Q: The target is a phosphoesterase from Clostridia: MFRDRERRGKKRCFSPRQGSARLGGKDAGRRDFMKTVVVISDTHRNVAPLSQISQVLSECDIIVHLGDMASDARELMRTYPEKTYVLAGNNDFFGGADEVVIDVEGRRIFACHGHRYGVKSGTERLVAAAKTKLCDIALYGHTHEAETREENGVLLINPGCMTRYSYKKSYCYLVVEKTKAVATLVEIPERG

The starting nanobody is: QVQLVESGGGLVQPGGSLRLSCAASGRTEDLFSIDAMAWFRQAPGQGLEAVATISRSGDRTYYADSVKGRFTISRDNSKNTLYLQMNSLRAEDTAVYYCAAIVQGGGPFEYWGQGTLVTVSS

Predicted structure:
């Protein structure tokens, strides 16, 4: 269960495509041409934003929580045990894997919280780990900064955070096909 | 349960060549679960370095920059054997070389061999 895994660049946030290209609901796991992945990180004991996105969580093919706090994904694991992956962050002493490789439509996704690869100081080690494991997509958190970019052939995705005091709360909606992957960073609006 | 056993290490002069093998053994259903395989190395006093990785079908490979163009990873699934052809060897290639395997449903590199020593010296 224990593993290692890299890298860095520019952020993209606030480009939601919710609903428009999604192949919905009940047959999601049987589609031959695309799968949807919802990526969440750094919830830090604030689970209310997860309720705000409950529809997309129910409809997507895969849910990934990148840790801090792995326990914040407890209801997701109870409700969607077959499609939820939970990673351990630097503040997680129980629950969550240190890292995983998720095979989606023949593409390999490396997922970790990122702290063990020093992502606050650059993404080189994260990218090297992903490439060693033949992954062309890497999911990480820890920095609380939503970002997508490509580095050395690896699509790097940080979904941002959902901490109570963050000005911007976000997640990533990732569409994976055999030949491409499209990541959309989605801001969760303040409750009115 | 999978067991990985490396062989083919030894002493070689700079500029020489060596071919490493890694035989995987175990129950048939466990061997079918093997996905990507890789070579790692650890030089004296250094950390573990990924050298090369190859997908199950062989259609994707990874090489560390330090070995690109000199080393070739390959596998023969009918023999459950992984290979590393090492050409143009240099002193800095001296290390213990480890075979590792990714298993579907498990962690990325769950099975490891015991290692085989490669020494590159005049």

A: Every structure and binding effect here is computed, not measured.

Q: What does Phe109Leu do in the binder's CDR3?

A: Predicted affinity falls sharply. Phe109 rests against Thr132 in a target helix, and with leucine the binder has no reliable placement. Leucine is also hydrophobic, so the ring's size or flat shape probably matters.

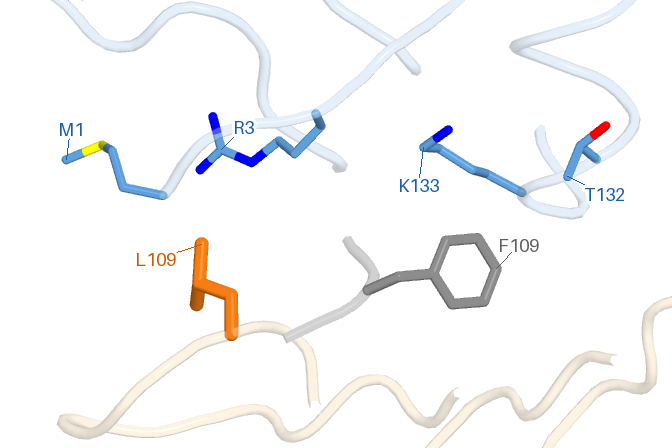
Phe109Leu is overlaid on the earlier pose, with the old side chain gray, the new one orange and target residues, including Thr132 and Lys133, blue. Here and below, any dashes link polar atoms that lie close in one sampled model; a bond that most other predictions lack is treated as absent in the text.

Q: And Phe109Tyr?

A: The predicted effect is strongly negative. Tyrosine keeps the ring that meets target Thr132, yet no dependable complex emerges. There may be no room or partner for its added hydroxyl.

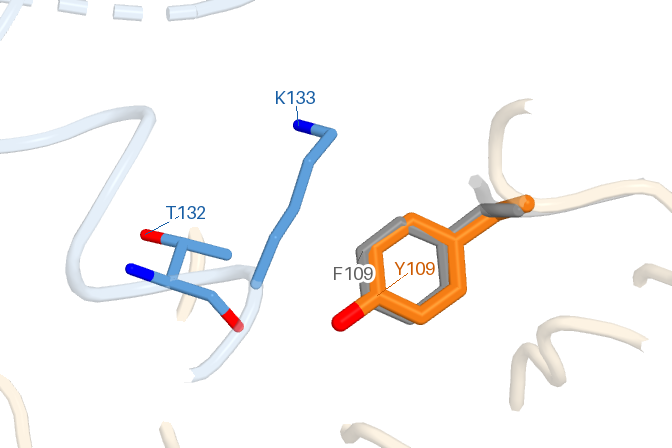
Phe109Tyr is overlaid on the earlier pose beside target Thr132 and Lys133.

Q: What about Thr61Ile in CDR2?

A: Predicted affinity rises, and this variant becomes the incumbent, the design that subsequent swaps build on and are compared with. Both side chains only graze target Leu134. The binder shifts, but the contacts do not explain the gain.

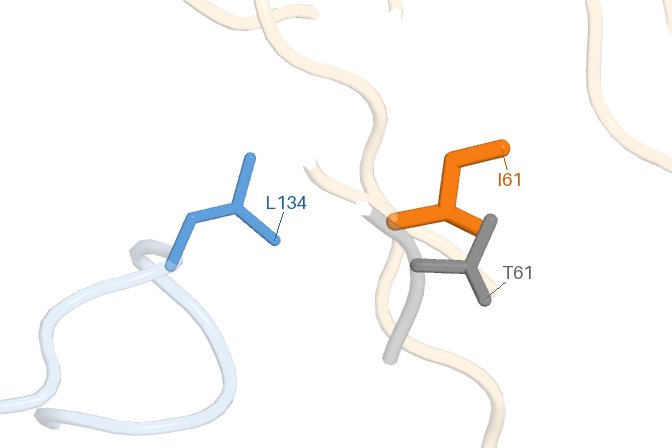
Thr61Ile is shown with target Leu134.

Q: How does Ile102Trp in CDR3 fare?

A: It is far less likely to bind, by the model. Ile102 lies against target Lys133, whose long hydrocarbon stem suits an aliphatic neighbor. Tryptophan leaves the binding mode uncertain, perhaps because its double ring is too bulky.

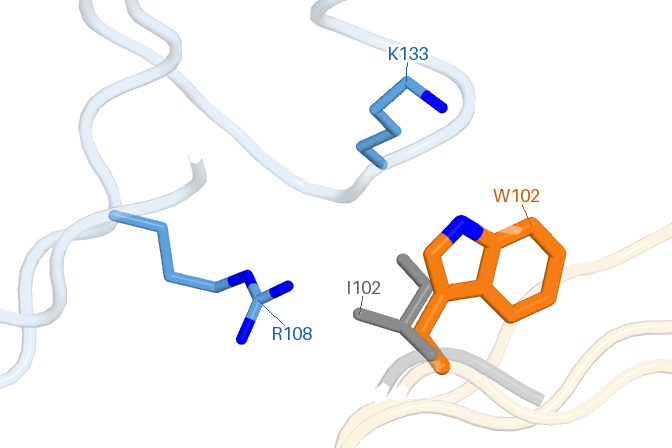
Ile102Trp is superimposed on the earlier pose near target Arg108 and Lys133.

Q: What happens with Phe109Met?

A: Predicted affinity falls steeply. The ring's packing against target Thr132 gives way to an unreliable complex, suggesting that a flexible hydrophobic chain cannot replace a rigid aromatic face.

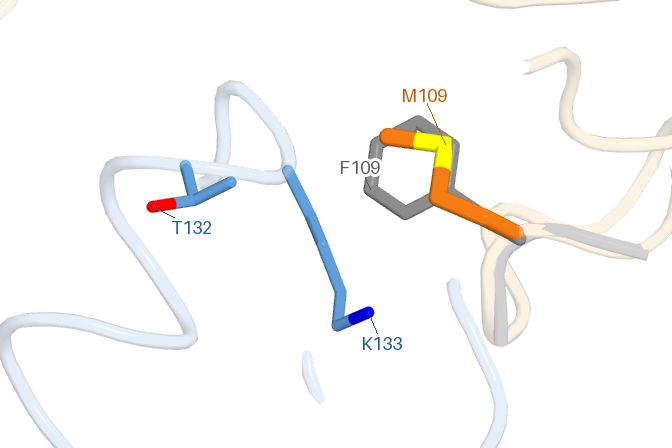
Phe109Met is placed on the earlier pose beside target Thr132 and Lys133.

Q: And Arg60Lys in CDR2?

A: The predicted effect is positive, so Lys60 joins Ile61 in the incumbent. Like arginine, lysine hydrogen-bonds to the backbone of target Gly106 and leans on target Leu134, both in loops. Its smaller charged group may fit more comfortably, though the unchanged contacts leave the reason open.

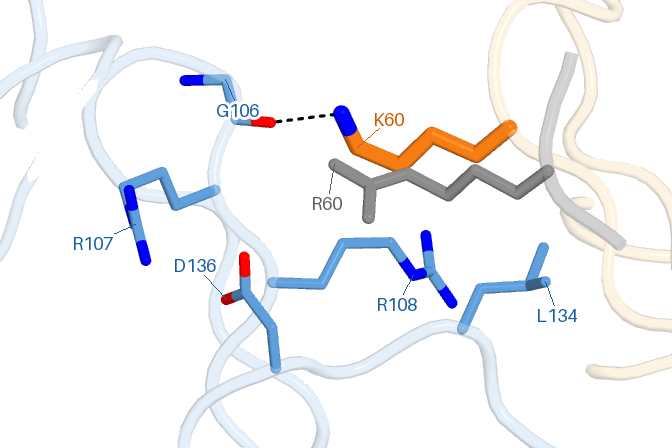
Arg60Lys appears with target Gly106, Arg108 and Leu134.

Q: What does the trial of Gly107Met in CDR3 show?

A: Binding becomes much less likely, by the model. Gly107 brushes target Glu99, Val100, Val101 and Lys133, whereas the methionine variant cannot be placed with confidence. A long side chain probably obstructs the loop's close approach.

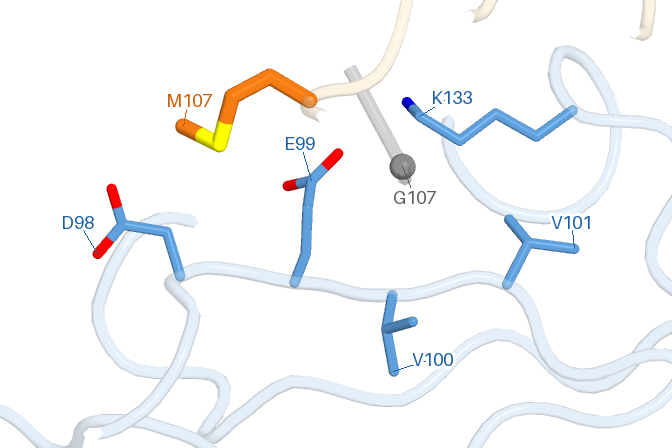
Gly107Met is overlaid on the earlier pose among target Glu99, Val100, Val101 and Lys133.

Q: What about its neighbor, with Pro108Asn?

A: Predicted affinity rises, and the swap is carried forward. Asparagine sits against target Glu99 as proline does, but the binder shifts and its Gly107 backbone gains a hydrogen bond to target Lys133. Removing proline's constraining ring may let the loop reach that partner.

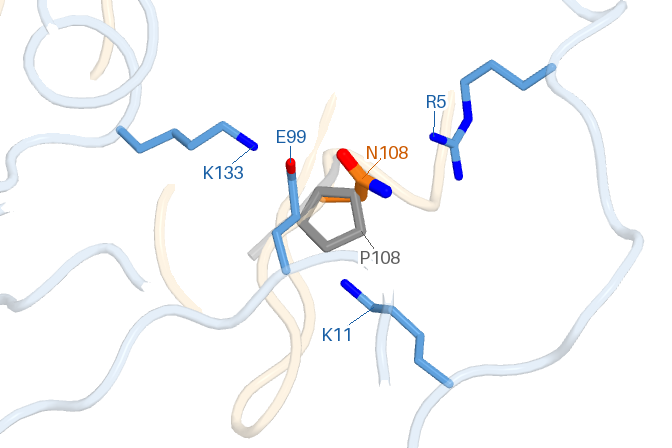
Pro108Asn is shown near target Glu99 and Lys133, with the old binder superimposed on the new pose.

Q: What does Glu29Ser do in CDR1?

A: Predicted affinity is about the same, and the incumbent stays. Neither residue keeps contact with the target, which probably explains why removing the charge matters little.

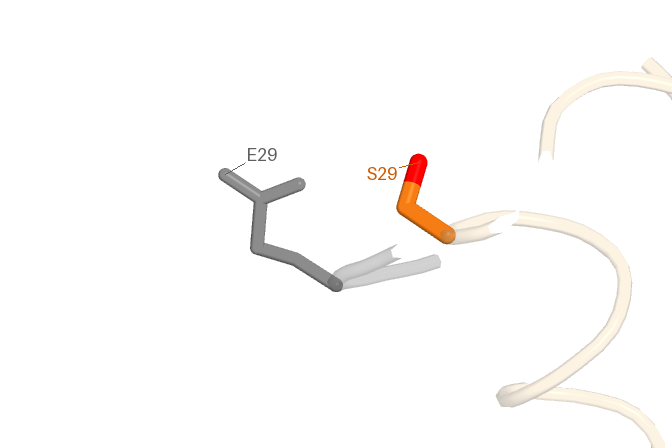
Glu29Ser is shown with no target residue near enough to draw.

Q: And Gln104Ile in CDR3?

A: The predicted effect is roughly neutral, so Gln104 remains. The binder moves, but neither the polar amide nor its hydrophobic replacement engages the target consistently.

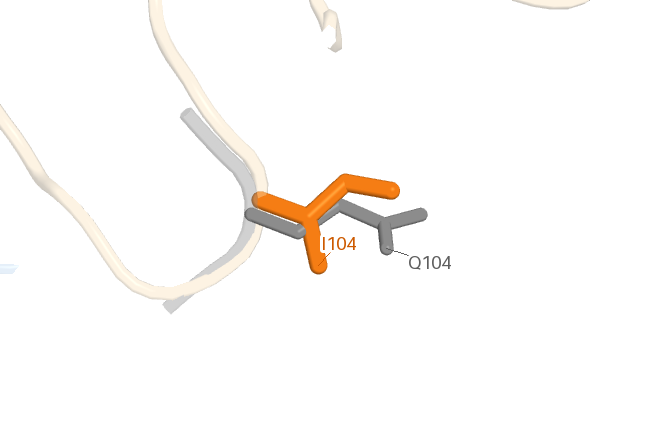
Gln104Ile appears without any target residue in drawing range.

Q: How does Asn108Trp compare?

A: Predicted affinity falls a long way. Asparagine's packing against target Glu99 is replaced by glancing contacts with target Lys10, Cys13, Glu99 and Lys133. The large indole seems unable to settle where a compact residue fits.

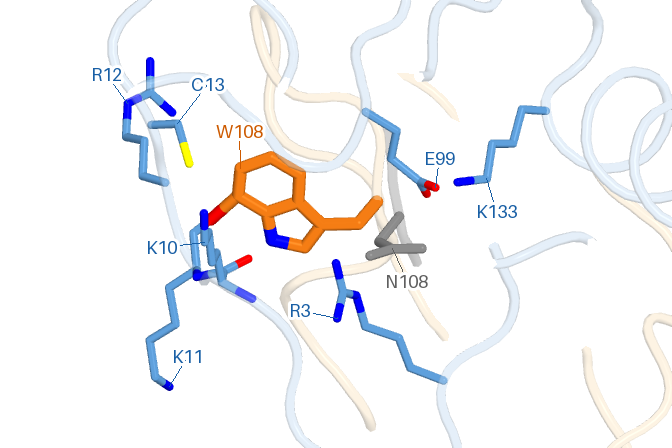
Asn108Trp is shown among target Lys10, Cys13, Glu99 and Lys133.

Q: What happens with Phe109Glu?

A: The predicted effect is severely negative. The binder shifts, and glutamate holds no lasting contact with Thr132 or any other target residue. A carboxylate is costly to remove from water, which likely makes it a poor substitute for the ring.

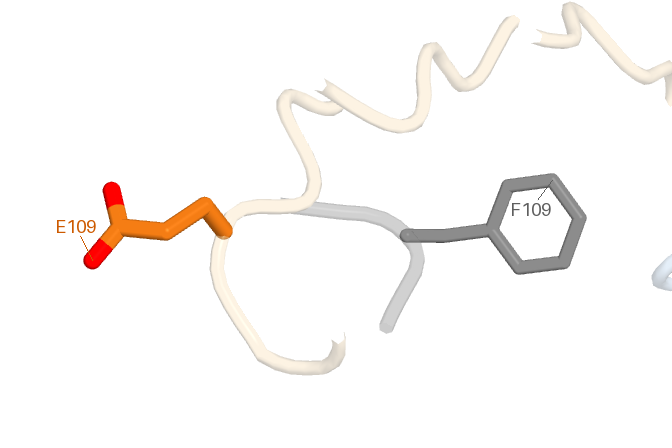
Phe109Glu is shown with the old binder overlaid on the new pose and no target residue close enough to draw.

Q: And Gly107Ala?

A: Predicted affinity falls, so glycine stays. Alanine keeps the backbone hydrogen bond to target Lys133 and adds packing against target Glu99 and Val100. However, binder Gly106 loses its backbone-to-backbone hydrogen bond with Val101 in a target strand. That pairing appears to be worth more than the methyl group's new contacts.

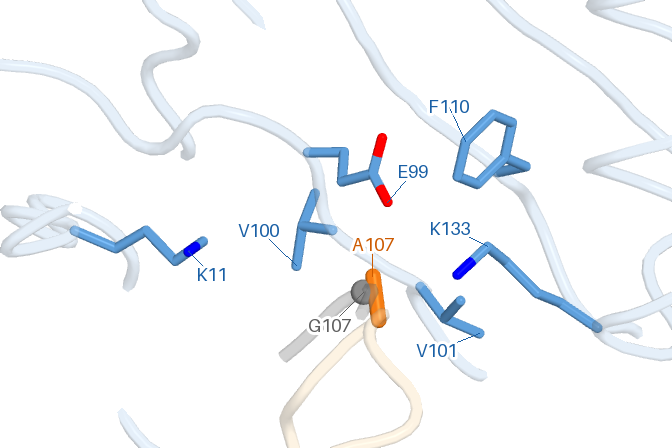
Gly107Ala appears beside target Glu99, Val100, Val101 and Lys133.

Q: What about Gly107Glu?

A: By the model, it is far less likely to bind. Glycine's backbone bonds to target Lys133, but with glutamate no trustworthy arrangement emerges. Crowding would fit the alanine and methionine results too, and repulsion from target Glu99 may add to it.

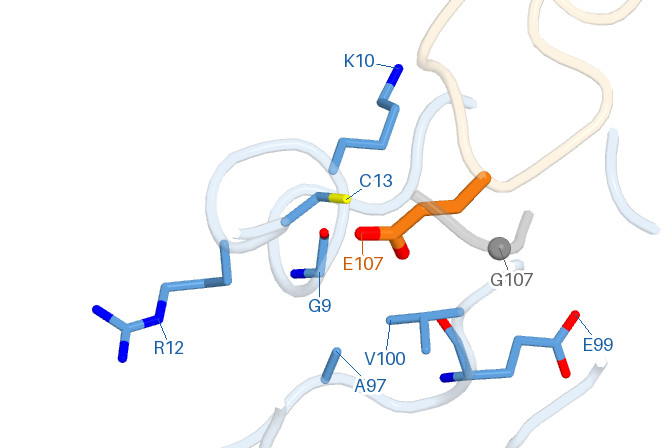
Gly107Glu is shown with target residues including Lys10, Arg12, Glu99 and Val100.

Q: What does Phe109Asp do?

A: Predicted affinity falls drastically, and the binder's position becomes uncertain. Short, charged aspartate presumably offers target Thr132 little of phenylalanine's packing surface.

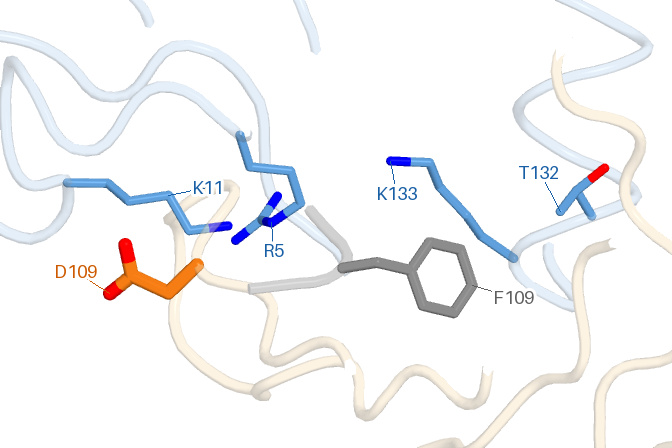
Phe109Asp is overlaid on the earlier pose near target Thr132 and Lys133.

Q: How does the Tyr62Asp trial in CDR2 turn out?

A: The predicted effect is strongly negative. Tyr62 lies across Lys131 and Thr132 on the target helix, while the aspartate variant has no convincing placement. A broad ring can cover the nonpolar parts of those residues, which a small carboxylate probably cannot.

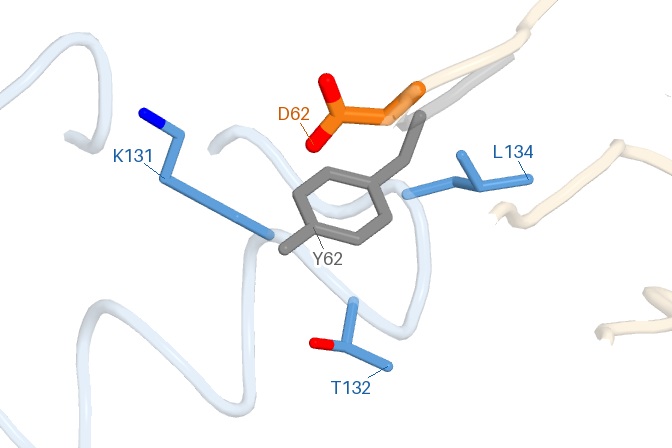
Tyr62Asp is superimposed on the earlier pose beside target Lys131, Thr132 and Leu134.

Q: And Thr53Trp, also in CDR2?

A: The model makes binding much less likely. Thr53 hydrogen-bonds to the backbone of target Thr132 and nestles against target Leu134. Tryptophan yields no reliable complex, plausibly because it removes the hydroxyl and overfills the space.

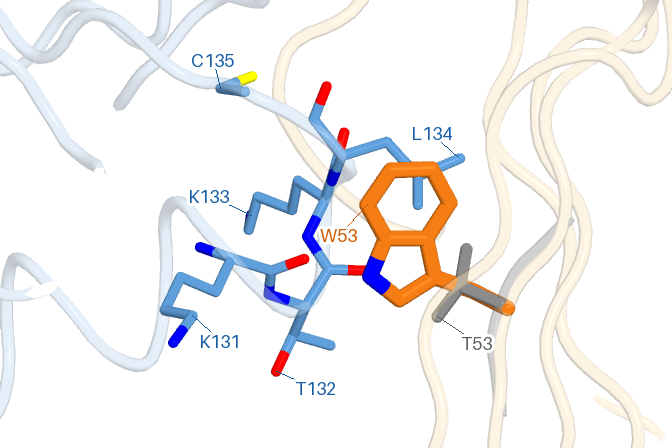
Thr53Trp is placed on the earlier pose near target Thr132, Lys133 and Leu134.

Q: What about Lys60Tyr?

A: Predicted affinity falls sharply. Lys60 bonds to the backbone of target Gly106 and lies against target Arg108 and Leu134. With tyrosine the binder docks differently, and the ring meets target Ala146, Lys168 and Leu185 instead. The original site seems to prefer a flexible, positively charged donor such as lysine or arginine.

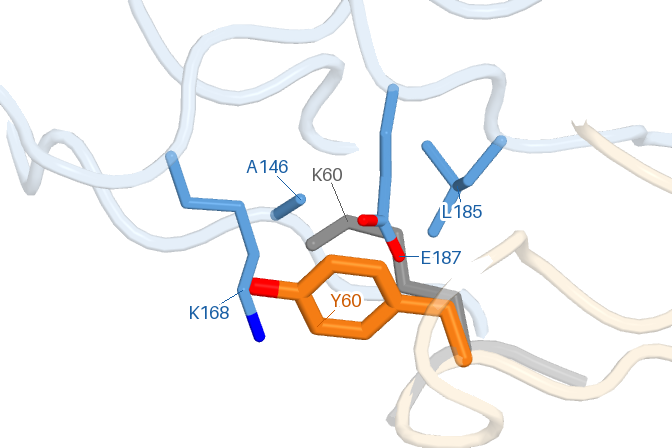
Lys60Tyr is shown with target Ala146, Lys168 and Leu185, with the old binder overlaid on the new pose.

Q: Which design comes out best overall?

A: Thr61Ile/Arg60Lys/Pro108Asn, which has a confidently modelled interface and is far more likely to bind than the start, by the model. Its sequence is: QVQLVESGGGLVQPGGSLRLSCAASGRTEDLFSIDAMAWFRQAPGQGLEAVATISRSGDKIYYADSVKGRFTISRDNSKNTLYLQMNSLRAEDTAVYYCAAIVQGGGNFEYWGQGTLVTVSS

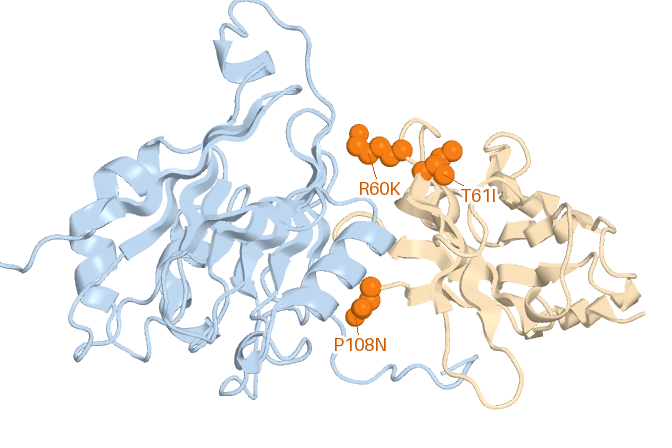
The final complex has the target pale blue, the binder pale orange and the Thr61Ile/Arg60Lys/Pro108Asn side chains as orange spheres.

Q: What does this target want from a binder?

A: The predictions favor a close fit around target Lys131, Thr132, Lys133 and Leu134. The binder supplies it through the rings of Phe109 and Tyr62, aliphatic Ile102 and small, hydrogen-bonding Thr53. Phenylalanine at 109 is preferred even over tyrosine and leucine.

In CDR3, they favor glycine at 107, which seems to let binder Gly106 pair with target Val101, and compact asparagine at 108 beside target Glu99. In CDR2, they favor lysine at 60, reaching the backbone of target Gly106, and isoleucine at 61 for unclear reasons. Binder Asp35 also forms a salt bridge with target Arg108, and framework residues Gln42, Trp112 and Gln114 meet the target's N-terminal segment, though no swap tests them.

The swaps at binder positions 29 and 104 make little predicted difference. What the predictions disfavor in the binder is tryptophan's bulk at 53, 102 or 108, tyrosine at 60, an acid in place of the ring at 62 or 109, and even a small side chain at 107.